Interviewer: The target is the DUF3310 domain-containing protein from Thalassomonas.
Target sequence: MKGNNMVKANNKPAPQMSAEFTRLEDWLKVLTSTYSEYPSCSLAKVILYYVGRLMKHEDIMQARDKRCDYFCMHKHWLWLIENTDYRE
Starting binder sequence: SLPLKHLFAVAALPKVDGKPITEARVTFNRNVKDLKIKILDSPVKKKVTPDGKSLVLTFEKPLKVGDDLEVKVEVTSPDGTESGIARILVAVMN

Predicted structure:
Amino acid sequence: MKGNNMVKANNKPAPQMSAEFTRLEDWLKVLTSTYSEYPSCSLAKVILYYVGRLMKHEDIMQARDKRCDYFCMHKHWLWLIENTDYRE
Amino acid sequence: SLPLKHLFAVAALPKVDGKPITEARVTFNRNVKDLKIKILDSPVKKKVTPDGKSLVLTFEKPLKVGDDLEVKVEVTSPDGTESGIARILVAVMN
């Protein structure tokens, strides 16, 4: 690539979400969609775990809106687990 | 009943004591007793439970805390007229 004048700004690569972060997000979407159809405590705990991993992932610093969303989701799922009466 | 393209299984494996996990029971969102299940792209062995709701997976490489593993399986109805890919998530939680 023949950098015209911006070759230099390339010392700081543009922020991008890693494959690991994207994989976690993809799983979270599948998990929450499944929960809405088939709620269970074990599934809710897995969702909480994955939201926690996303919320703490280093890539989240590049996406302030996502950080806020996952922080709220984490509190929501924790509350849900503690306040839902799950039956077998 | 649930279409096979929506088949999904999750295992929330036990809390940590540091021991490796060599097998896991995963429970599907529908009964799979009569379905043909073929493991795709994963070094695992499988065994359907007697009640038809679960699959026991045996891992070639034991899992440890923080690991997750996606196992994809091809699922086919007994008469072969319906098929789909099911995704199995195994998560070893701390």
Every statement about structure or binding here comes from a structure prediction model; none of it has been measured in the lab.

Interviewer: Trial 1 is R87D+L89N, two changes on the binder's strand 7. What do the old residues touch, and does R87D+L89N weaken binding?

Designer: The model can't place the starting binder reliably on the target, so no contacts can be assigned to R87 or L89. As for the outcome: yes, it does, by prediction. The incumbent stays as it is. The new pose is just as unreliable, so contacts don't explain the drop. R87D reverses a charge and L89N swaps a greasy side chain for a polar one; either could be at fault.

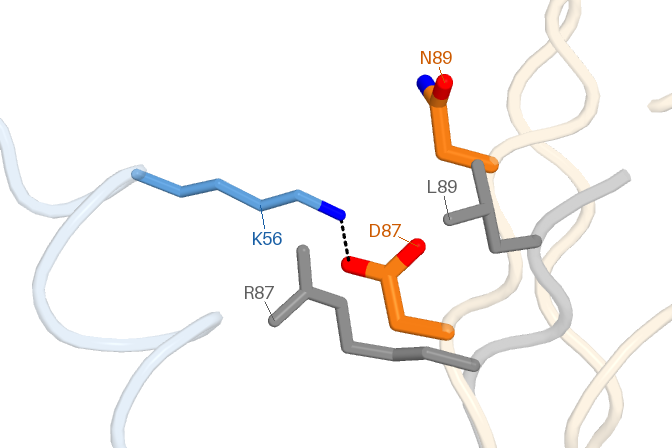
R87D+L89N in close-up, with the old side chains in gray, the new ones in orange and the target's K56 in blue. The close-ups each come from a single predicted structure, whose polar contacts are dashed; a bond that most other predictions lack is treated as absent in the text.

Interviewer: Trial 2 is L2Y+E70L, against the same incumbent. L2 sits in a loop near the start of the chain, E70 on strand 6. If this variant were made, would it lose grip on the target?

Designer: The old residues still have no trustworthy contacts. Yes, its grip is predicted to loosen, so both changes are dropped. The new pose gives no dependable contacts either. E70L removes a negative charge, which may matter against a target surface carrying arginines, but L2Y came along with it and could share the blame.

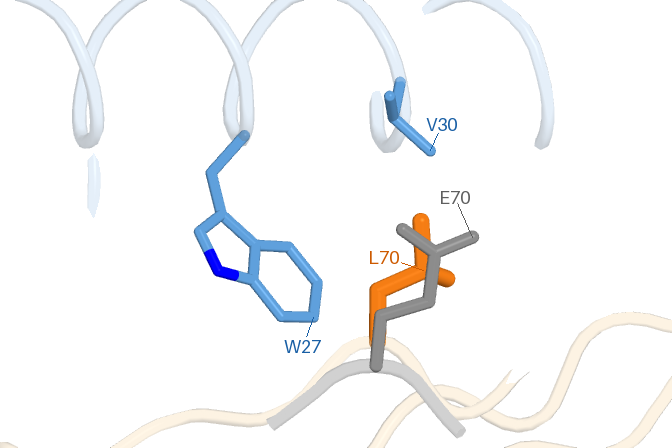
The E70L change, drawn with the target's W27 and V30.

Interviewer: Trial 3 is G66S+L89M. G66 is on strand 6 and L89 on strand 7. What happens to binding in this variant?

Designer: Neither old residue has a contact I can rely on. Binding likely goes down, according to the model, and the incumbent is unchanged. Nothing in the poses says why. Methionine is greasy like leucine, so lost greasiness can't be the explanation here; the shape of the side chain, or the serine at 66, might be.

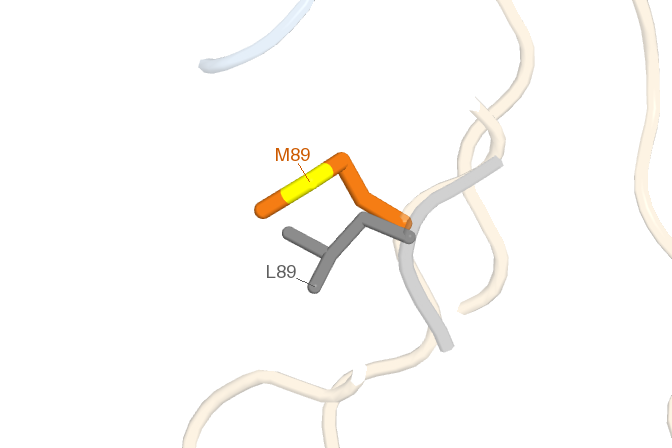
The L89M change, with no target residue close enough to be drawn.

Interviewer: Trial 4 is L2V+N94G, one change near each end of the binder, both in loops. Good idea or bad idea for binding?

Designer: The old L2 and N94 have no reliable contacts to describe. Neither, really: predicted binding holds steady, and the incumbent is kept. The new pose is no clearer than the old. L2V is a mild swap between greasy side chains, and N94G removes a side chain altogether. The simplest reading is that neither original side chain is doing much in this design.

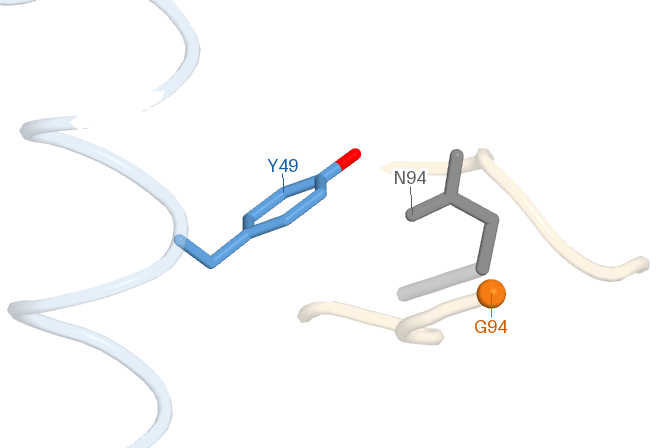
The N94G change, drawn with the target's Y49.

Interviewer: Trial 5 is G66L+R87K, on strands 6 and 7. How is the thermodynamic favourability of binding affected?

Designer: Again, the old residues can't be assigned contacts. The favourability is predicted to go down, and neither change is kept. The poses offer no explanation. R87K preserves the positive charge, so loss of charge isn't the answer at that position. G66L puts a bulky side chain where there was none, which may disturb the strand.

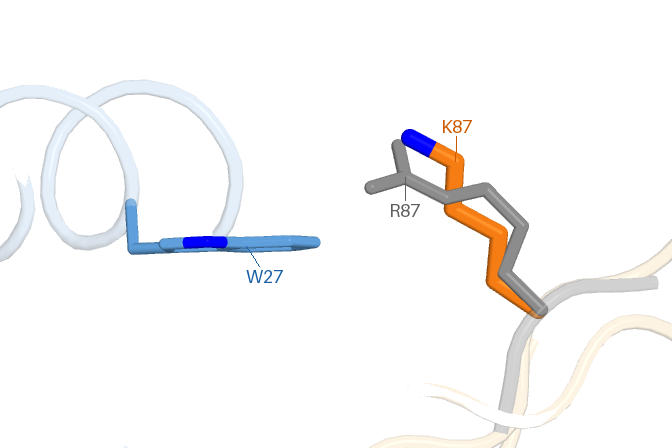
The R87K change, drawn with the target's W27.

Interviewer: Trial 6 is R87A+L89N, both on strand 7. Is this variant a stronger or weaker binder than the incumbent?

Designer: The old residues' contacts remain unknown. It is predicted to be weaker, so the incumbent stands. No dependable contacts appear afterwards. This repeats L89N with a neutral alanine at 87 instead of an aspartate, and the result is still a drop. A polar residue at 89 is a plausible common cause, though no trial here tests L89N alone.

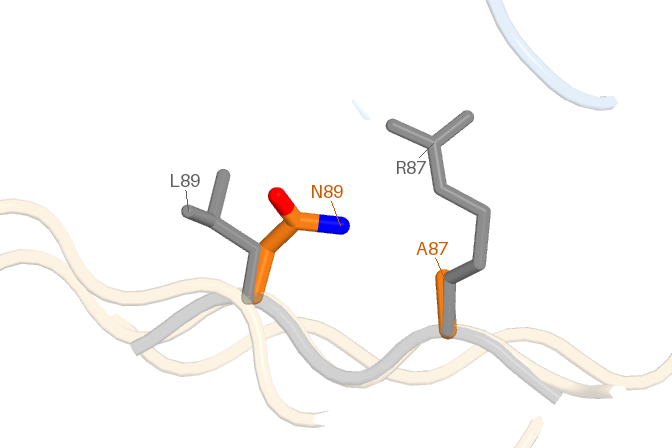
R87A+L89N in close-up, with no target residue near enough to be drawn.

Interviewer: Trial 7 is F8H+N94Q. F8 is on strand 1 and N94 in the loop at the end of the chain. Does the pair weaken binding?

Designer: Before the change, neither has a reliable contact. No, it is predicted to strengthen it, and both changes are carried forward. The binder's pose now becomes readable: H8 rests against the target's T34, and Q94 just grazes Y49. Histidine is more polar than phenylalanine, which may suit a threonine neighbour better. The pair can't be split, so neither gets the credit alone.

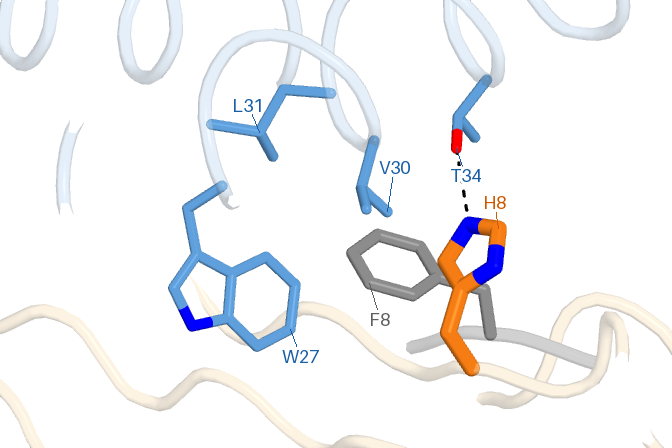
The F8H change, with the target's W27, V30, L31 and T34.

Interviewer: Trial 8 is I88M+M93A, made on the new incumbent. I88 is on strand 7 and M93 in the loop after it. If this variant were made, would it lose grip on the target?

Designer: In the incumbent, I88 only brushes the target's W27, while M93 sits against V46 and Y49. Yes, its grip is predicted to loosen, and by a large margin. The incumbent is retained. The model no longer places the binder with any confidence. Alanine is much smaller than methionine and would cover less of V46 and Y49, a likely part of the loss, though I88M may contribute.

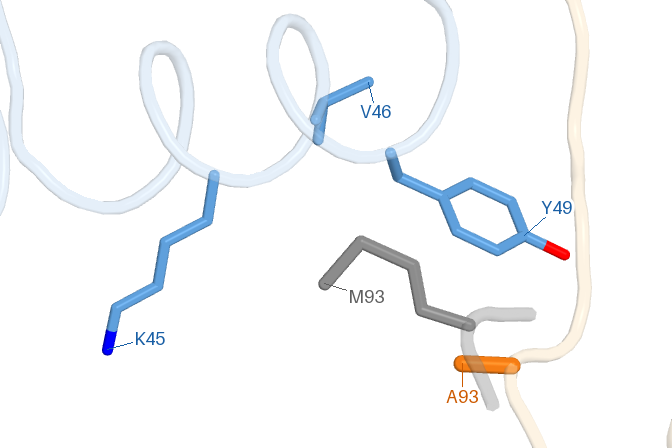
The M93A change, with the target's K45, V46 and Y49.

Interviewer: Trial 9 is A91V+M93L, on strand 7 and the loop that follows. What happens to binding in this variant?

Designer: A91 makes slight contact with the target's Y50, and M93 lies against V46 and Y49. Binding likely goes up, the model says, and both changes join the incumbent. V91 now covers V46 and Y49, while L93 keeps Y49. Elsewhere, the backbone of G66 gains a hydrogen bond to Y49, and E70 forms a salt bridge with R23. The larger, greasy valine probably helps cover this greasy patch, but the two changes were made together.

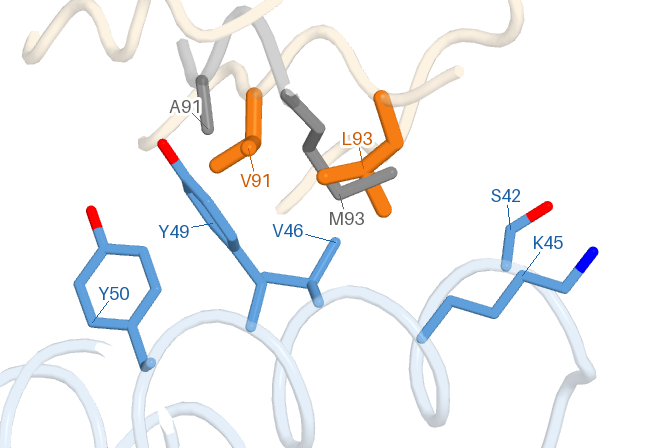
A91V+M93L in close-up, with the target's S42, K45, V46, Y49 and Y50.

Interviewer: Trial 10 is F28W+E70W. F28 is in a loop and E70 on strand 6. Good idea or bad idea for binding?

Designer: F28 has no lasting contact with the target. E70 has several: a salt bridge with R23, plus a hydrogen bond to W27 and packing against it. Bad idea; predicted binding drops sharply, and the incumbent is untouched. The binder loses its dependable placement. Tryptophan has no charge to pair with R23, which fits the loss, but F28W can't be cleared.

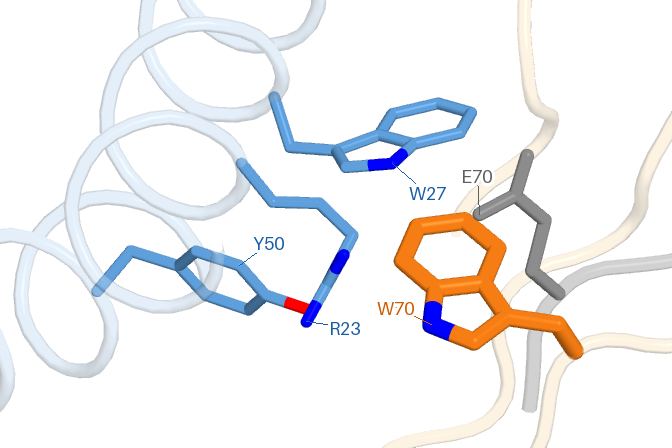
The E70W change, with the target's R23, W27 and Y50.

Interviewer: Trial 11 is F28L+L89D, a loop change and a strand 7 change. How is the thermodynamic favourability of binding affected?

Designer: F28 still has no lasting contact, whereas L89 nestles among the target's W27, L31 and Y50. The favourability is predicted to go down, steeply, so the incumbent remains. The pose can't be trusted any more. An aspartate brings charge into a largely greasy setting, which is a likely reason for the fall. F28L came with it, so the blame isn't proven.

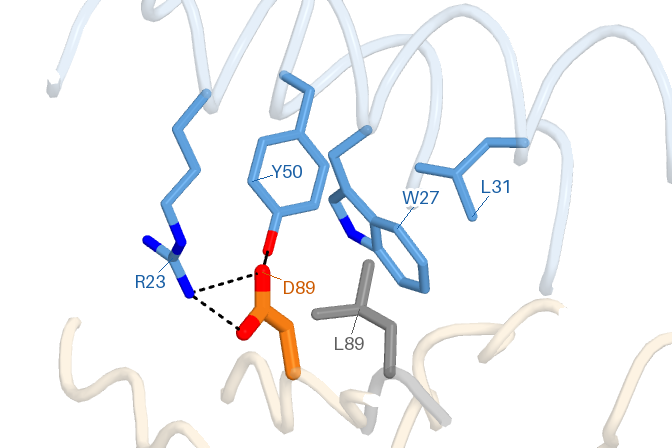
The L89D change, with the target's R23, W27, L31 and Y50.

Interviewer: Trial 12 is L7Q+D68E, on strands 1 and 6. Is this variant a stronger or weaker binder than the incumbent?

Designer: L7 has no lasting contact. D68 forms salt bridges with the target's R23 and R53 and a hydrogen bond to Y50. The variant is predicted to be stronger, and both changes are adopted. E68 keeps all those bonds and also rests against Y50; Q7 still touches nothing lasting. Two other contacts vanish: G66's backbone bond to Y49 and R87's salt bridge with D26. Glutamate has the same charge as aspartate on a longer side chain, which may explain the added contact.

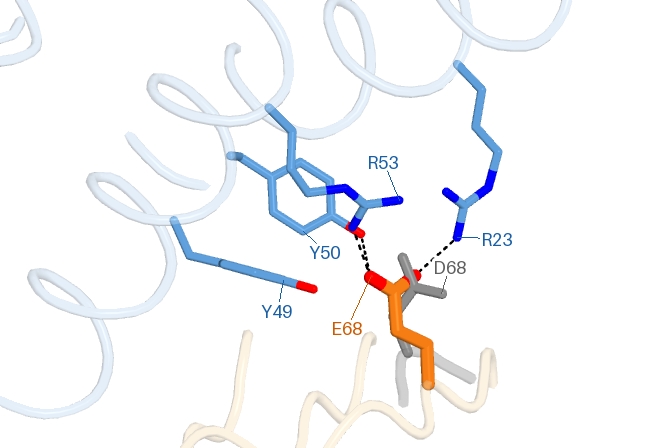
The D68E change, with the target's R23, Y49, Y50 and R53.

Interviewer: Trial 13 is F28S+L89V. F28 is in its loop, L89 on strand 7. Does the pair weaken binding?

Designer: F28 makes no lasting contact, and L89 sits against the target's W27, L31 and Y50. Yes, it does, by a large predicted margin, and the incumbent carries on unchanged. The binder's placement becomes unreliable. Valine is greasy but smaller than leucine, so it may fill the space less well. F28S could also be involved.

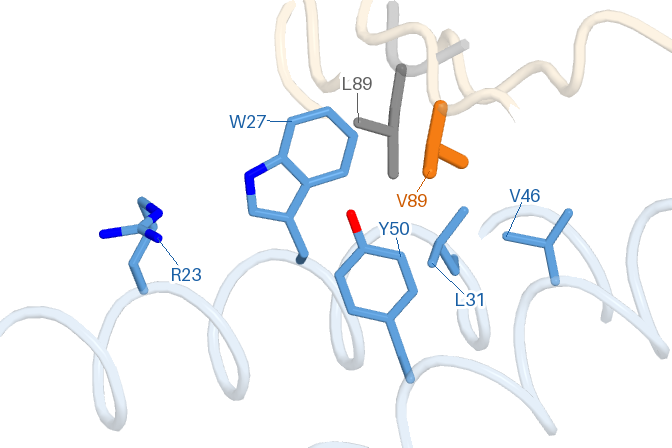
The L89V change, with the target's R23, W27, L31, V46 and Y50.

Interviewer: Trial 14 is E68L+L89N, on strands 6 and 7. If this variant were made, would it lose grip on the target?

Designer: E68 holds R23 and R53 through salt bridges and touches Y50, with a hydrogen bond as well. L89 packs against W27, L31 and Y50. Yes, its grip is predicted to loosen greatly, and the incumbent is kept. No reliable pose survives. Leucine can't offer the charge that the two arginines were paired with, and asparagine is polar where leucine was greasy. Both probably hurt, in unknown shares.

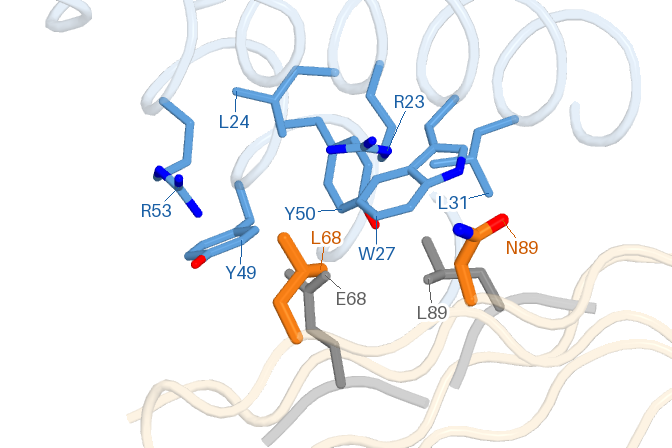
E68L+L89N in close-up, with the target's R23, L24, W27, L31, Y49, Y50 and R53.

Interviewer: Trial 15 is A11L+I88L, on strands 1 and 7. What happens to binding in this variant?

Designer: Both old residues make only light contact: A11 with the target's S42 and V46, I88 with W27. Binding likely goes down, by prediction, so neither change is carried forward. L11 and L88 have no lasting contact at all. E70 also loses its hydrogen bond to W27, and L89 its contact with L31. The extra bulk at 11 may push the binder out of place, but the pair isn't separated.

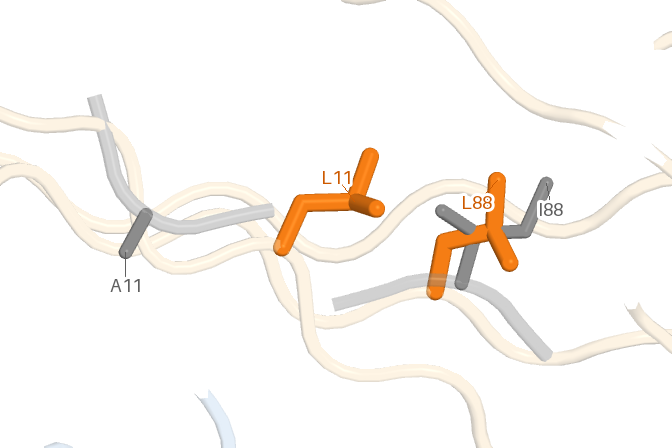
A11L+I88L in close-up, with no target residue close enough to be drawn.

Interviewer: Trial 16 is E68T+L89K, on strands 6 and 7. Good idea or bad idea for binding?

Designer: The old contacts are the same as before: E68 with R23, R53 and Y50, L89 with W27, L31 and Y50. Bad idea; predicted binding drops heavily, and the incumbent holds its place. The model can't settle on a pose. Threonine has no charge for the arginines, and lysine brings a positive charge to a greasy spot. Either could account for the loss.

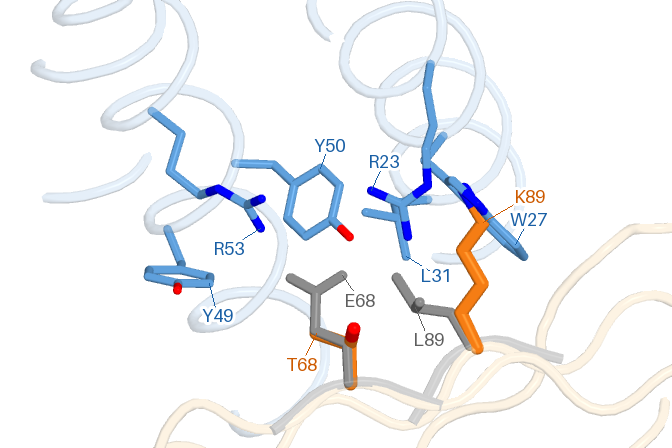
E68T+L89K in close-up, with the target's R23, W27, L31, Y49, Y50 and R53.

Interviewer: Trial 17 is A12L+L13D, at the end of strand 1 and in the loop after it. How is the thermodynamic favourability of binding affected?

Designer: A12 has no lasting contact, and L13 merely skims the target's K45. The favourability is predicted to go up, by a wide margin, and both changes enter the incumbent. L12 still touches nothing lasting, and D13 only skims S42. The whole pose shifts, though. K5 gains a salt bridge with E37, and A9 packs against V30 while its backbone bonds to T34. E70 gives up its contacts with R23 and W27. The gain seems to come with the new pose rather than from the new side chains' own contacts; why they shift it isn't clear.

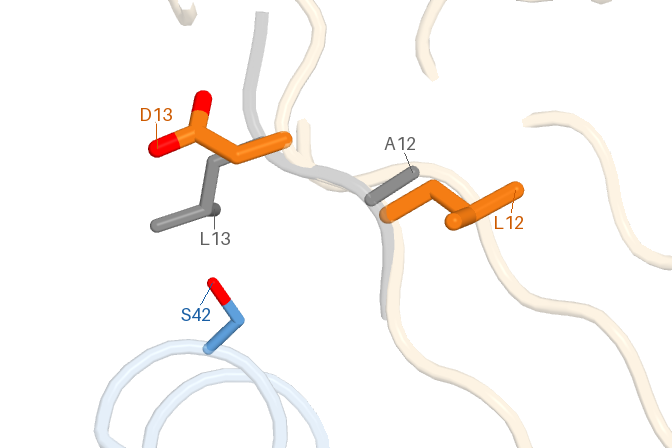
A12L+L13D in close-up, with the target's S42.

Interviewer: Trial 18 is K5V+N31D, both in binder loops. Is this variant a stronger or weaker binder than the incumbent?

Designer: K5 forms a salt bridge with the target's E37, and N31 has no lasting contact. The variant is predicted to be much weaker, so the incumbent stays. V5 and D31 both lack lasting contacts. A9 no longer reaches V30, and the backbone bond from F28 to Y38 is gone. Valine has no charge to pair with E37, a likely factor, though N31D isn't ruled out.

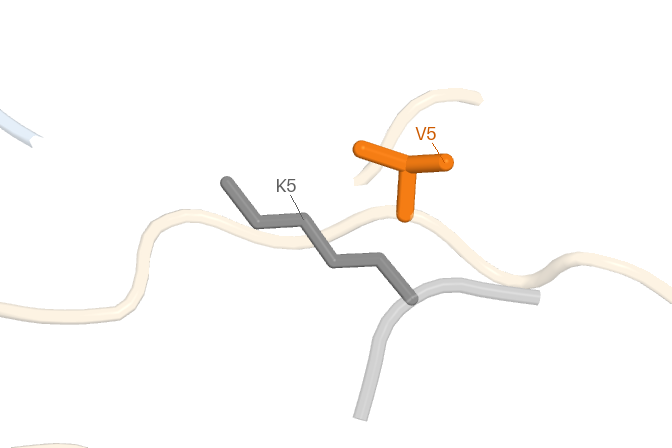
The K5V change, with no target residue close enough to be drawn.

Interviewer: Which design is the overall best?

Designer: The one from trial 17, which carries L7Q, F8H, A12L, L13D, D68E, A91V, M93L and N94Q. It is predicted to bind far better than the start, with a confidently modelled interface.
Final binder sequence: SLPLKHQHAVALDPKVDGKPITEARVTFNRNVKDLKIKILDSPVKKKVTPDGKSLVLTFEKPLKVGDELEVKVEVTSPDGTESGIARILVVVLQ

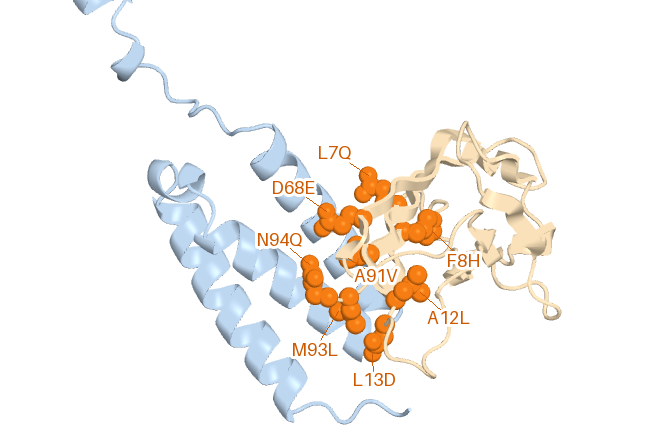
The whole final complex, target in pale blue and binder in pale orange, with the side chains that differ from the start as orange spheres.

Interviewer: So what does this target want from a binder?

Designer: The predictions favor a greasy centre with charged partners around it. In the centre, L89 packs against the target's W27 and V30, and V91 against W27, V46 and Y50. L93 covers S42, K45 and V46. Position 89 wants leucine: asparagine, aspartate, lysine, methionine and valine all come out worse there, though always alongside another change. At 93, leucine appears in a gain and alanine in a large loss, again in pairs.

Interviewer: And the charges?

Designer: An acid at 68 suits the arginines R23 and R53. Glutamate is in the best design, while leucine and threonine appear in large losses, both times with L89 changed too. A positive charge at 5 pairs with E37, and R87 pairs with D26. Every replacement of R87 tried, even lysine, sits in a weaker variant, but those trials predate any reliable pose.

Interviewer: What about strand 1 and the loops?

Designer: Small residues fit on strand 1: A9 packs against V30, L31 and T34, and A11 against S42, L43 and V46. The one trial with a bulkier residue at 11 goes down. F28 bonds to Y38 through its backbone, so its side chain's role is uncertain, yet all three variants that change it do much worse. At the chain's end, Q94 packs against Y49 and bonds to it.

Interviewer: What should a designer avoid?

Designer: The predictions speak against polar or charged residues at 89, uncharged ones at 68, and shrinking the side chain at 93. They also advise caution with giving up the charge at 5. Most of these lessons come from paired changes, so testing each change alone would be the natural next check.